Mutations in a minibinder against bacterial ureidoglycolate hydrolase

Target sequence: MTKVHKLKVEVMTAESFRPFGEVMEAKSMPAEQREFFPAPFTIDGRPTLDVIWQPYQGRTFTELERHFNVTQAFFPLSGSLAAVAVAAPTDPNDPKAIPEPEDVHAFLIDGTQGWVYKTGTWHSLDRYILSPPGASFVILNVDPNPTQVVDYATERGITFEVDL

Starting binder sequence: RRFYLDDDDIDWDTISGFYVVPIPDDDDDDDDRRRYVFFLIDDDGDIYVFEFYIRNGRYRVRFVRR

Folding the sequences together gives this model.
Amino acid sequence: MTKVHKLKVEVMTAESFRPFGEVMEAKSMPAEQREFFPAPFTIDGRPTLDVIWQPYQGRTFTELERHFNVTQAFFPLSGSLAAVAVAAPTDPNDPKAIPEPEDVHAFLIDGTQGWVYKTGTWHSLDRYILSPPGASFVILNVDPNPTQVVDYATERGITFEVDL
Amino acid sequence: RRFYLDDDDIDWDTISGFYVVPIPDDDDDDDDRRRYVFFLIDDDGDIYVFEFYIRNGRYRVRFVRR
Repeated sequence: MTKVHKLKVEVMTAESFRPFGEVMEAKSMPAEQREFFPAPFTIDGRPTLDVIWQPYQGRTFTELERHFNVTQAFFPLSGSLAAVAVAAPTDPNDPKAIPEPEDVHAFLIDGTQGWVYKTGTWHSLDRYILSPPGASFVILNVDPNPTQVVDYATERGITFEVDL
Repeated sequence: RRFYLDDDDIDWDTISGFYVVPIPDDDDDDDDRRRYVFFLIDDDGDIYVFEFYIRNGRYRVRFVRR
């Protein structure tokens, strides 16, 4: 039996998301003059663009993952409101350096913003869809994608729950 | 669906930044899905562009020449 650790859903802004990555909420096409304000980009492997469908399912989970070779990015296509759980990067050379549960944050995904994880940002394996039927996303990703997964039920006796 | 992006003129190892703009599809009235334009910036400040869009019910990626 695990203890439930509730994660209140926060508003995703450039400021609130900064420990985890960048928010992409472009209002206009960038000028070809030096007004372009890019997010950092890292890819070590074959770059990919993936289209996924995430169905409405429960909002509990026990696993976080991190990647070591990509600034992975997500862009909404269609569908319901969602949430994602994240924690800031930890020492990439120490597989035991996992986030404390209190440092895990959930953010609302309302379809108006893309977002980019820093390399090493911990995140839930899924986006948790808040109402049926589901949502679709475009992911800027890498193949192969070296990944560490940690199960907090095993490591901490915790189940996370995304709480509105 | 997975698109591999590495069969083009872009040296991805030199890309240090990117910016993405969501825009409406400009001439497709049978699909309200978003079109995304990706701007990639290399170490020299040069910009490369590719688009993700939906046409005739199919997802597509197109590289835009400069």

The site on ureidoglycolate hydrolase combines strand residues, including Met24, Arg46 to Val51, Phe75 to Leu77 and Leu140, with a loop around Phe36 to Phe41. The 66-residue binder pairs its first strand with target Leu49 and Val51, and its second with Ala39 and Phe41. All structures and binding effects here are computed, not measured. Each round mutates the incumbent, the best binder so far.

Round 1. p.Leu5Val alters a loop residue against target Pro47, Thr48 and Leu49, and p.Tyr59Phe a fifth-strand residue against Val51. The pair likely makes the binder much looser than the incumbent. Both positions keep their partners. Phe59 also reaches target Leu77, which binder Tyr36 and Phe52 lose, but these shifts do not clearly explain the drop.

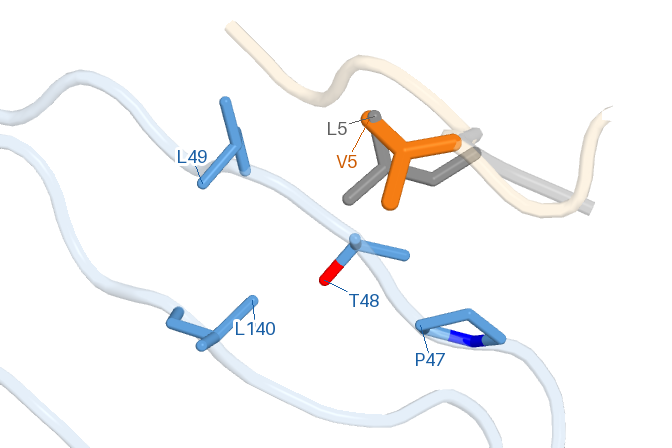
p.Leu5Val near target Pro47, Thr48 and Leu49, with the old side chain gray, the new one orange and target residues blue. Only one of the repeated predictions is pictured each time, with dashes for its possible hydrogen bonds; the text goes by what most predictions agree on, which may be fewer bonds.

Round 2. p.Tyr4Asp replaces a first-strand ring that touches target Arg46 and Thr48 and hydrogen-bonds to Asp143; p.Asp13Trp changes a loop residue without a lasting partner. Together they severely compromise predicted affinity. No reliable bound arrangement emerges. Losing the ring and placing a carboxylate near target Asp143 are plausible causes, though Trp13 may contribute.

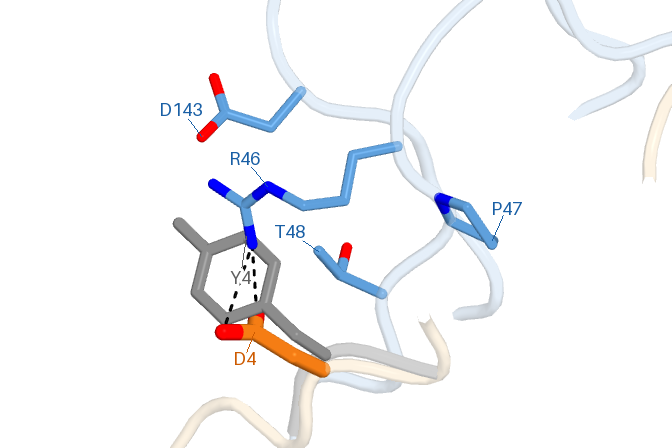
p.Tyr4Asp near target Arg46, Thr48 and Asp143.

Round 3. p.Leu5Tyr enlarges the residue against target Pro47 to Leu49, while p.Phe18Val shrinks a second-strand residue nestled among Met24, Phe41, Val116 and Leu140. The model suggests that they leave affinity far lower than before. The binder's placement becomes uncertain. Valine may underfill the hydrophobic pocket, or tyrosine may crowd its neighbors.

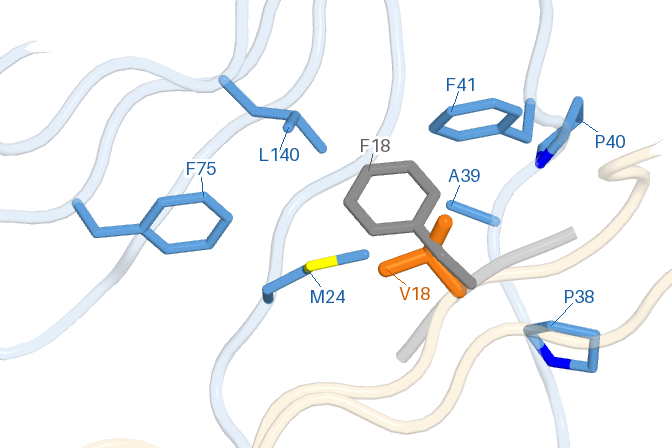
p.Phe18Val, overlaid on the earlier design's pose, near target Met24, Phe41 and Leu140.

Round 4. p.Tyr19Trp enlarges a second-strand ring touching target Pro30 and Phe36. It likely makes the binder neither tighter nor looser. Trp19 retains Phe36 and trades Pro30 for Met24, apparently an even exchange of nonpolar surface.

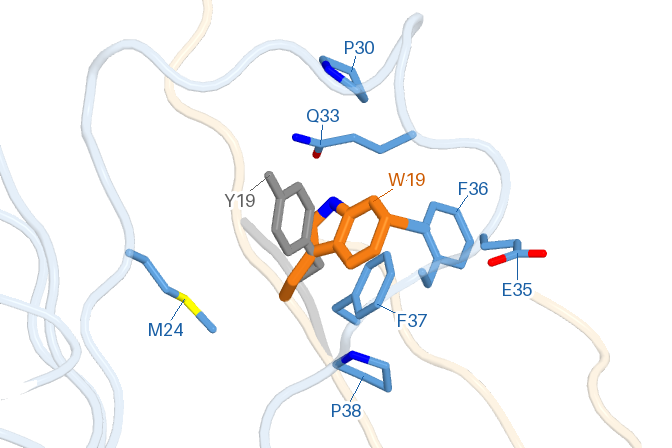
p.Tyr19Trp near target Met24, Pro30 and Phe36.

Round 5. p.Pro22Arg changes a second-strand residue resting against target Ala26. The mutation boosts predicted affinity and joins the incumbent. Arg22 still meets Ala26. Binder Val21 gains target Ser28 and Tyr59 gains Leu77, while other contacts lapse, including binder Phe39 with target Pro30. Removing proline, which is rigid and lacks a backbone NH, may let the strand settle better.

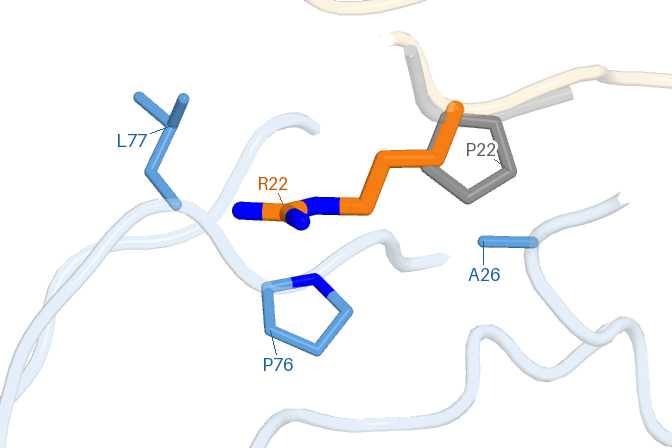
p.Pro22Arg near target Ala26, Pro76 and Leu77.

Round 6. p.Phe52Leu trims a fourth-strand residue touching target Leu49, Val51, Leu77 and Val138. The model suggests that affinity stays about where it was, and Phe52 is retained. Leu52 loses Leu77, but binder Tyr36 picks up both Leu77 and Val138, perhaps compensating.

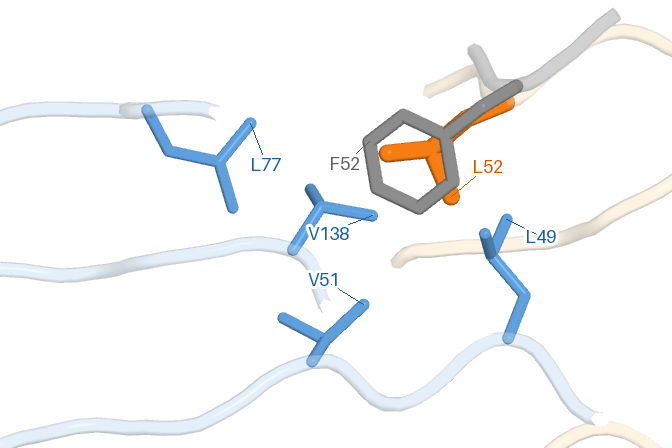
p.Phe52Leu near target Leu49, Val51, Leu77 and Val138.

Round 7. p.Ser16Thr adds a methyl group where the second strand hydrogen-bonds to the backbone of target Phe41. Binding is likely neither tighter nor looser, so serine stays. Thr16 keeps the bond, which needs only main-chain atoms.

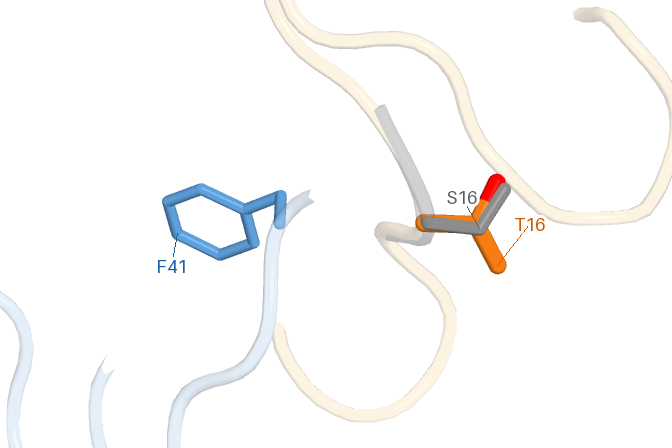
p.Ser16Thr beside target Phe41.

Round 8. p.Arg22Gln removes the charge beside target Ala26. The mutation spares predicted affinity, and arginine remains. Gln22 forms a backbone hydrogen bond with Ala26 and also bonds to target Lys27. This suggests that the earlier gain owes more to losing proline than to adding charge.

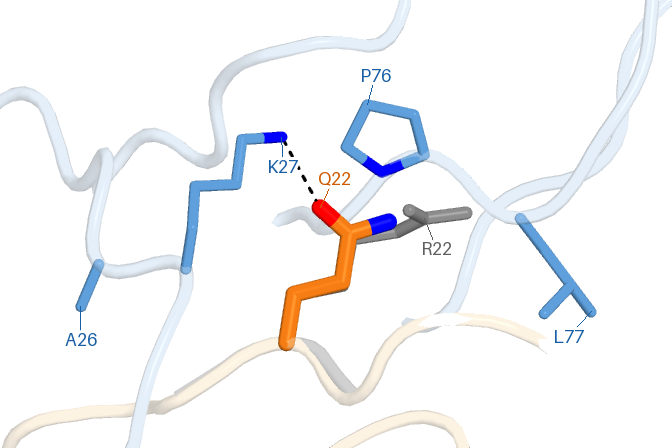
p.Arg22Gln near target Ala26 and Lys27.

Round 9. p.Arg1Phe changes the first residue, whose backbone pairs with target Val51. The model leaves affinity essentially where it was, and the incumbent stands. Phe1 keeps the pairing and leans against Val51, but binder Phe3 loses side-chain contact with target Leu49, possibly cancelling any benefit.

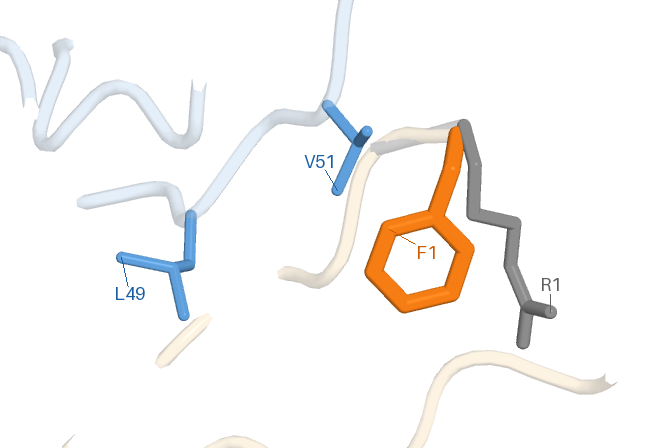
p.Arg1Phe near target Leu49 and Val51.

Round 10. p.Gly17Ser alters a second-strand residue grazing target Pro38, Ala39 and Phe41; p.Leu40Phe enlarges a third-strand residue with no persistent target contact. The pair likely makes the binder tighter, and both are carried forward. Ser17 remains peripheral, whereas Phe40 reaches target Phe41 and Leu140. Binder Val61 replaces Phe52 against target Leu49. The ring may extend the hydrophobic interface and serine may steady the strand, but neither is tested alone.

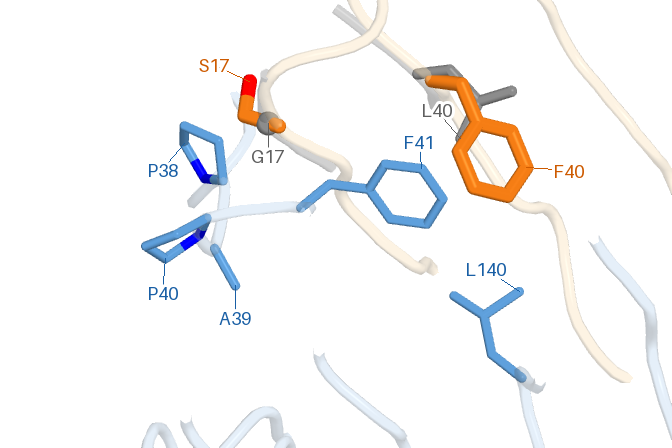
p.Gly17Ser and p.Leu40Phe near target Pro38, Ala39, Phe41 and Leu140.

Round 11. p.Ser16Thr recurs, now beside Ser17, at the residue paired with target Phe41. The mutation again spares predicted affinity and is not adopted. The backbone bond persists, and the methyl group finds no new partner.

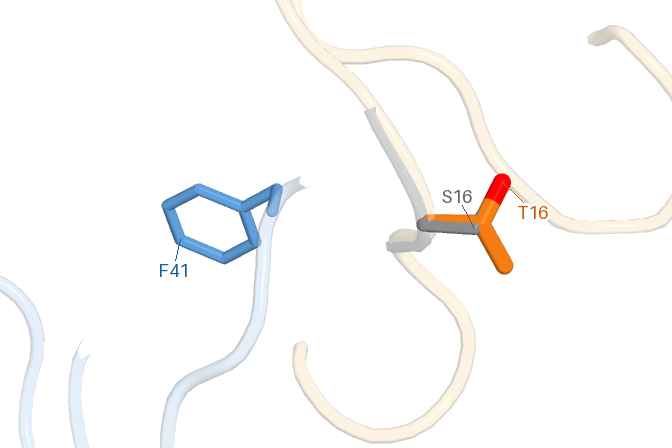
p.Ser16Thr next to target Phe41.

Round 12. p.Tyr4Asn replaces the ring against target Arg46, Thr48 and Asp143, and p.Phe38Met a third-strand ring against Leu49 and Phe75. The model suggests that they leave affinity far lower. Met38 keeps its partners, but Asn4 only skims the surface and lacks the Asp143 bond. Binder Asp6 also loses its salt bridge to target Arg46. Since asparagine is neutral, lost bulk is an explanation that fits both this round and round 2, although each includes a second mutation.

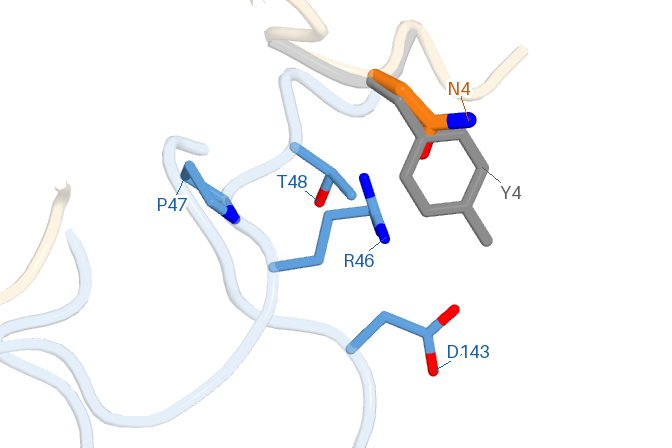
p.Tyr4Asn near target Arg46, Thr48 and Asp143.

Round 13. p.Asp7His changes a loop residue that stays clear of the target. The binder is likely neither tighter nor looser, and Asp7 remains. His7 also finds no partner, which probably explains the tolerance.

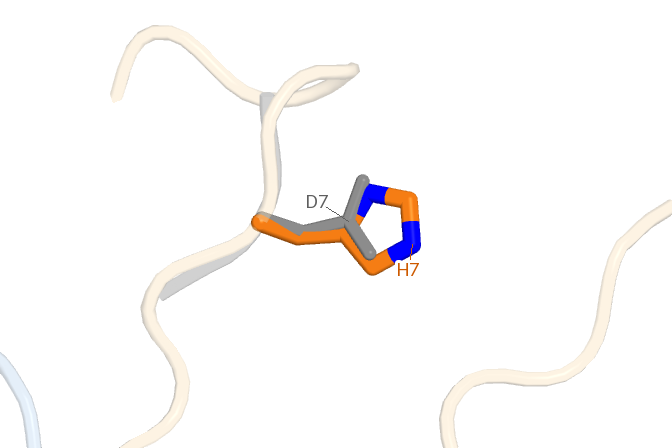
p.Asp7His, with no target residue near enough to draw.

Round 14. p.Ile15Leu reshapes a loop residue against target Phe41. p.Tyr36Glu replaces a third-strand ring that lies along target Phe75 to Leu77 and hydrogen-bonds to the Pro76 backbone. The mutations sharply compromise predicted affinity. Leu15 retains Phe41, but Glu36 merely brushes Leu77, and binder Arg22 loses a hydrogen bond to the target Gly111 backbone. A carboxylate probably suits this nonpolar patch poorly, though Leu15 may share responsibility.

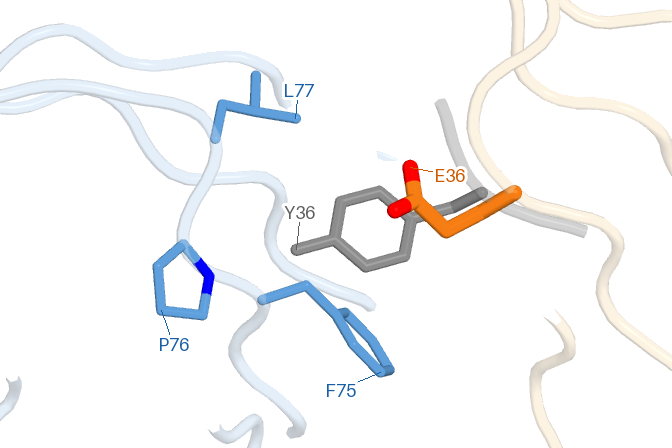
p.Tyr36Glu near target Phe75, Pro76 and Leu77.

Round 15. p.Arg1Val changes the residue paired with target Val51, and p.Phe39Tyr a third-strand residue now out of contact. The model suggests that affinity remains about where it was, and neither is kept. Tyr39 gains no partner. Like Phe1, Val1 preserves the pairing and touches Val51 while binder Phe3 slips from target Leu49, perhaps the same even trade.

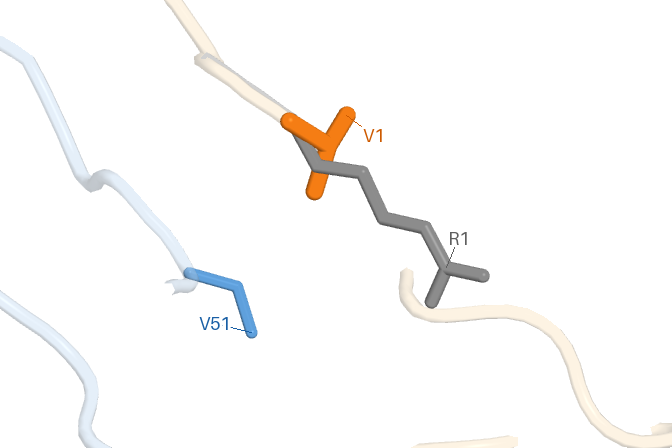
p.Arg1Val beside target Val51.

Round 16. p.Ile15Leu again alters the residue against target Phe41, while p.Phe18Tyr adds a hydroxyl in the pocket lined by Met24, Phe75, Val116 and Leu140. The pair likely makes the binder looser. Leu15 keeps its contact, and Tyr18 keeps its backbone bond to target Ala39 but loses Met24 and Val116. The pocket may resist a polar group, although Leu15 cannot be excluded as a cause.

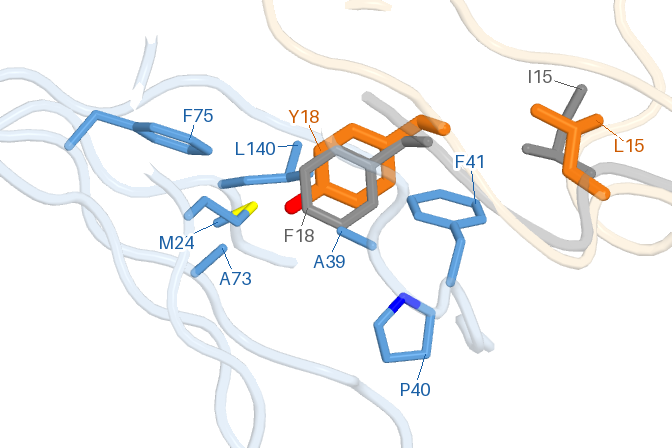
p.Phe18Tyr and p.Ile15Leu near target Met24, Phe41, Phe75 and Leu140.

The best design comes from round 10 and carries p.Gly17Ser, p.Pro22Arg and p.Leu40Phe. It is predicted to bind more tightly than the starting binder, through a confidently modelled interface.

Final binder sequence: RRFYLDDDDIDWDTISSFYVVRIPDDDDDDDDRRRYVFFFIDDDGDIYVFEFYIRNGRYRVRFVRR

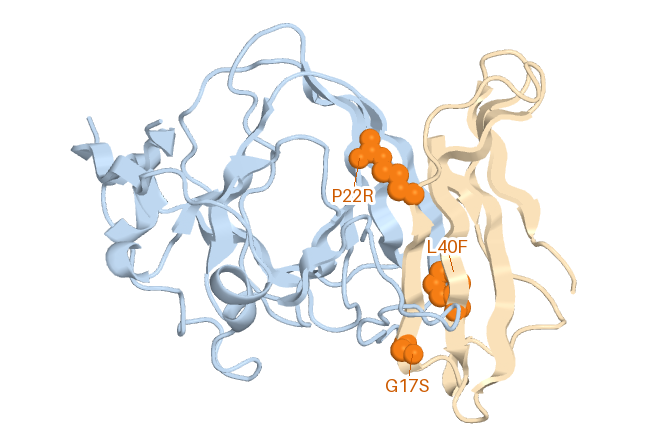
The final complex, with the target pale blue, the binder pale orange and the changed side chains as orange spheres.

The predictions favor a binder whose strands pair with the target backbone at Ala39, Phe41, Leu49 and Val51 and whose large side chains cover the adjoining surface. Binder Phe18 fills the hydrophobic pocket, and Phe40, introduced with Ser17, adds cover over target Phe41 and Leu140. Binder Tyr4 and Tyr36 each combine ring contact with a hydrogen bond, to target Asp143 and Pro76 respectively. Binder Arg2 and Asp6 complement the target's charges at Asp50, Asp143 and Arg46.

Binder position 22 favors arginine or glutamine over proline, position 52 accepts phenylalanine or leucine, and positions 1, 7, 16, 19 and 39 tolerate the substitutions tried. The predictions disfavor small polar residues at 4, valine or tyrosine at 18, glutamate at 36 and replacing Leu5, with the caveat that each of these is seen only alongside another mutation.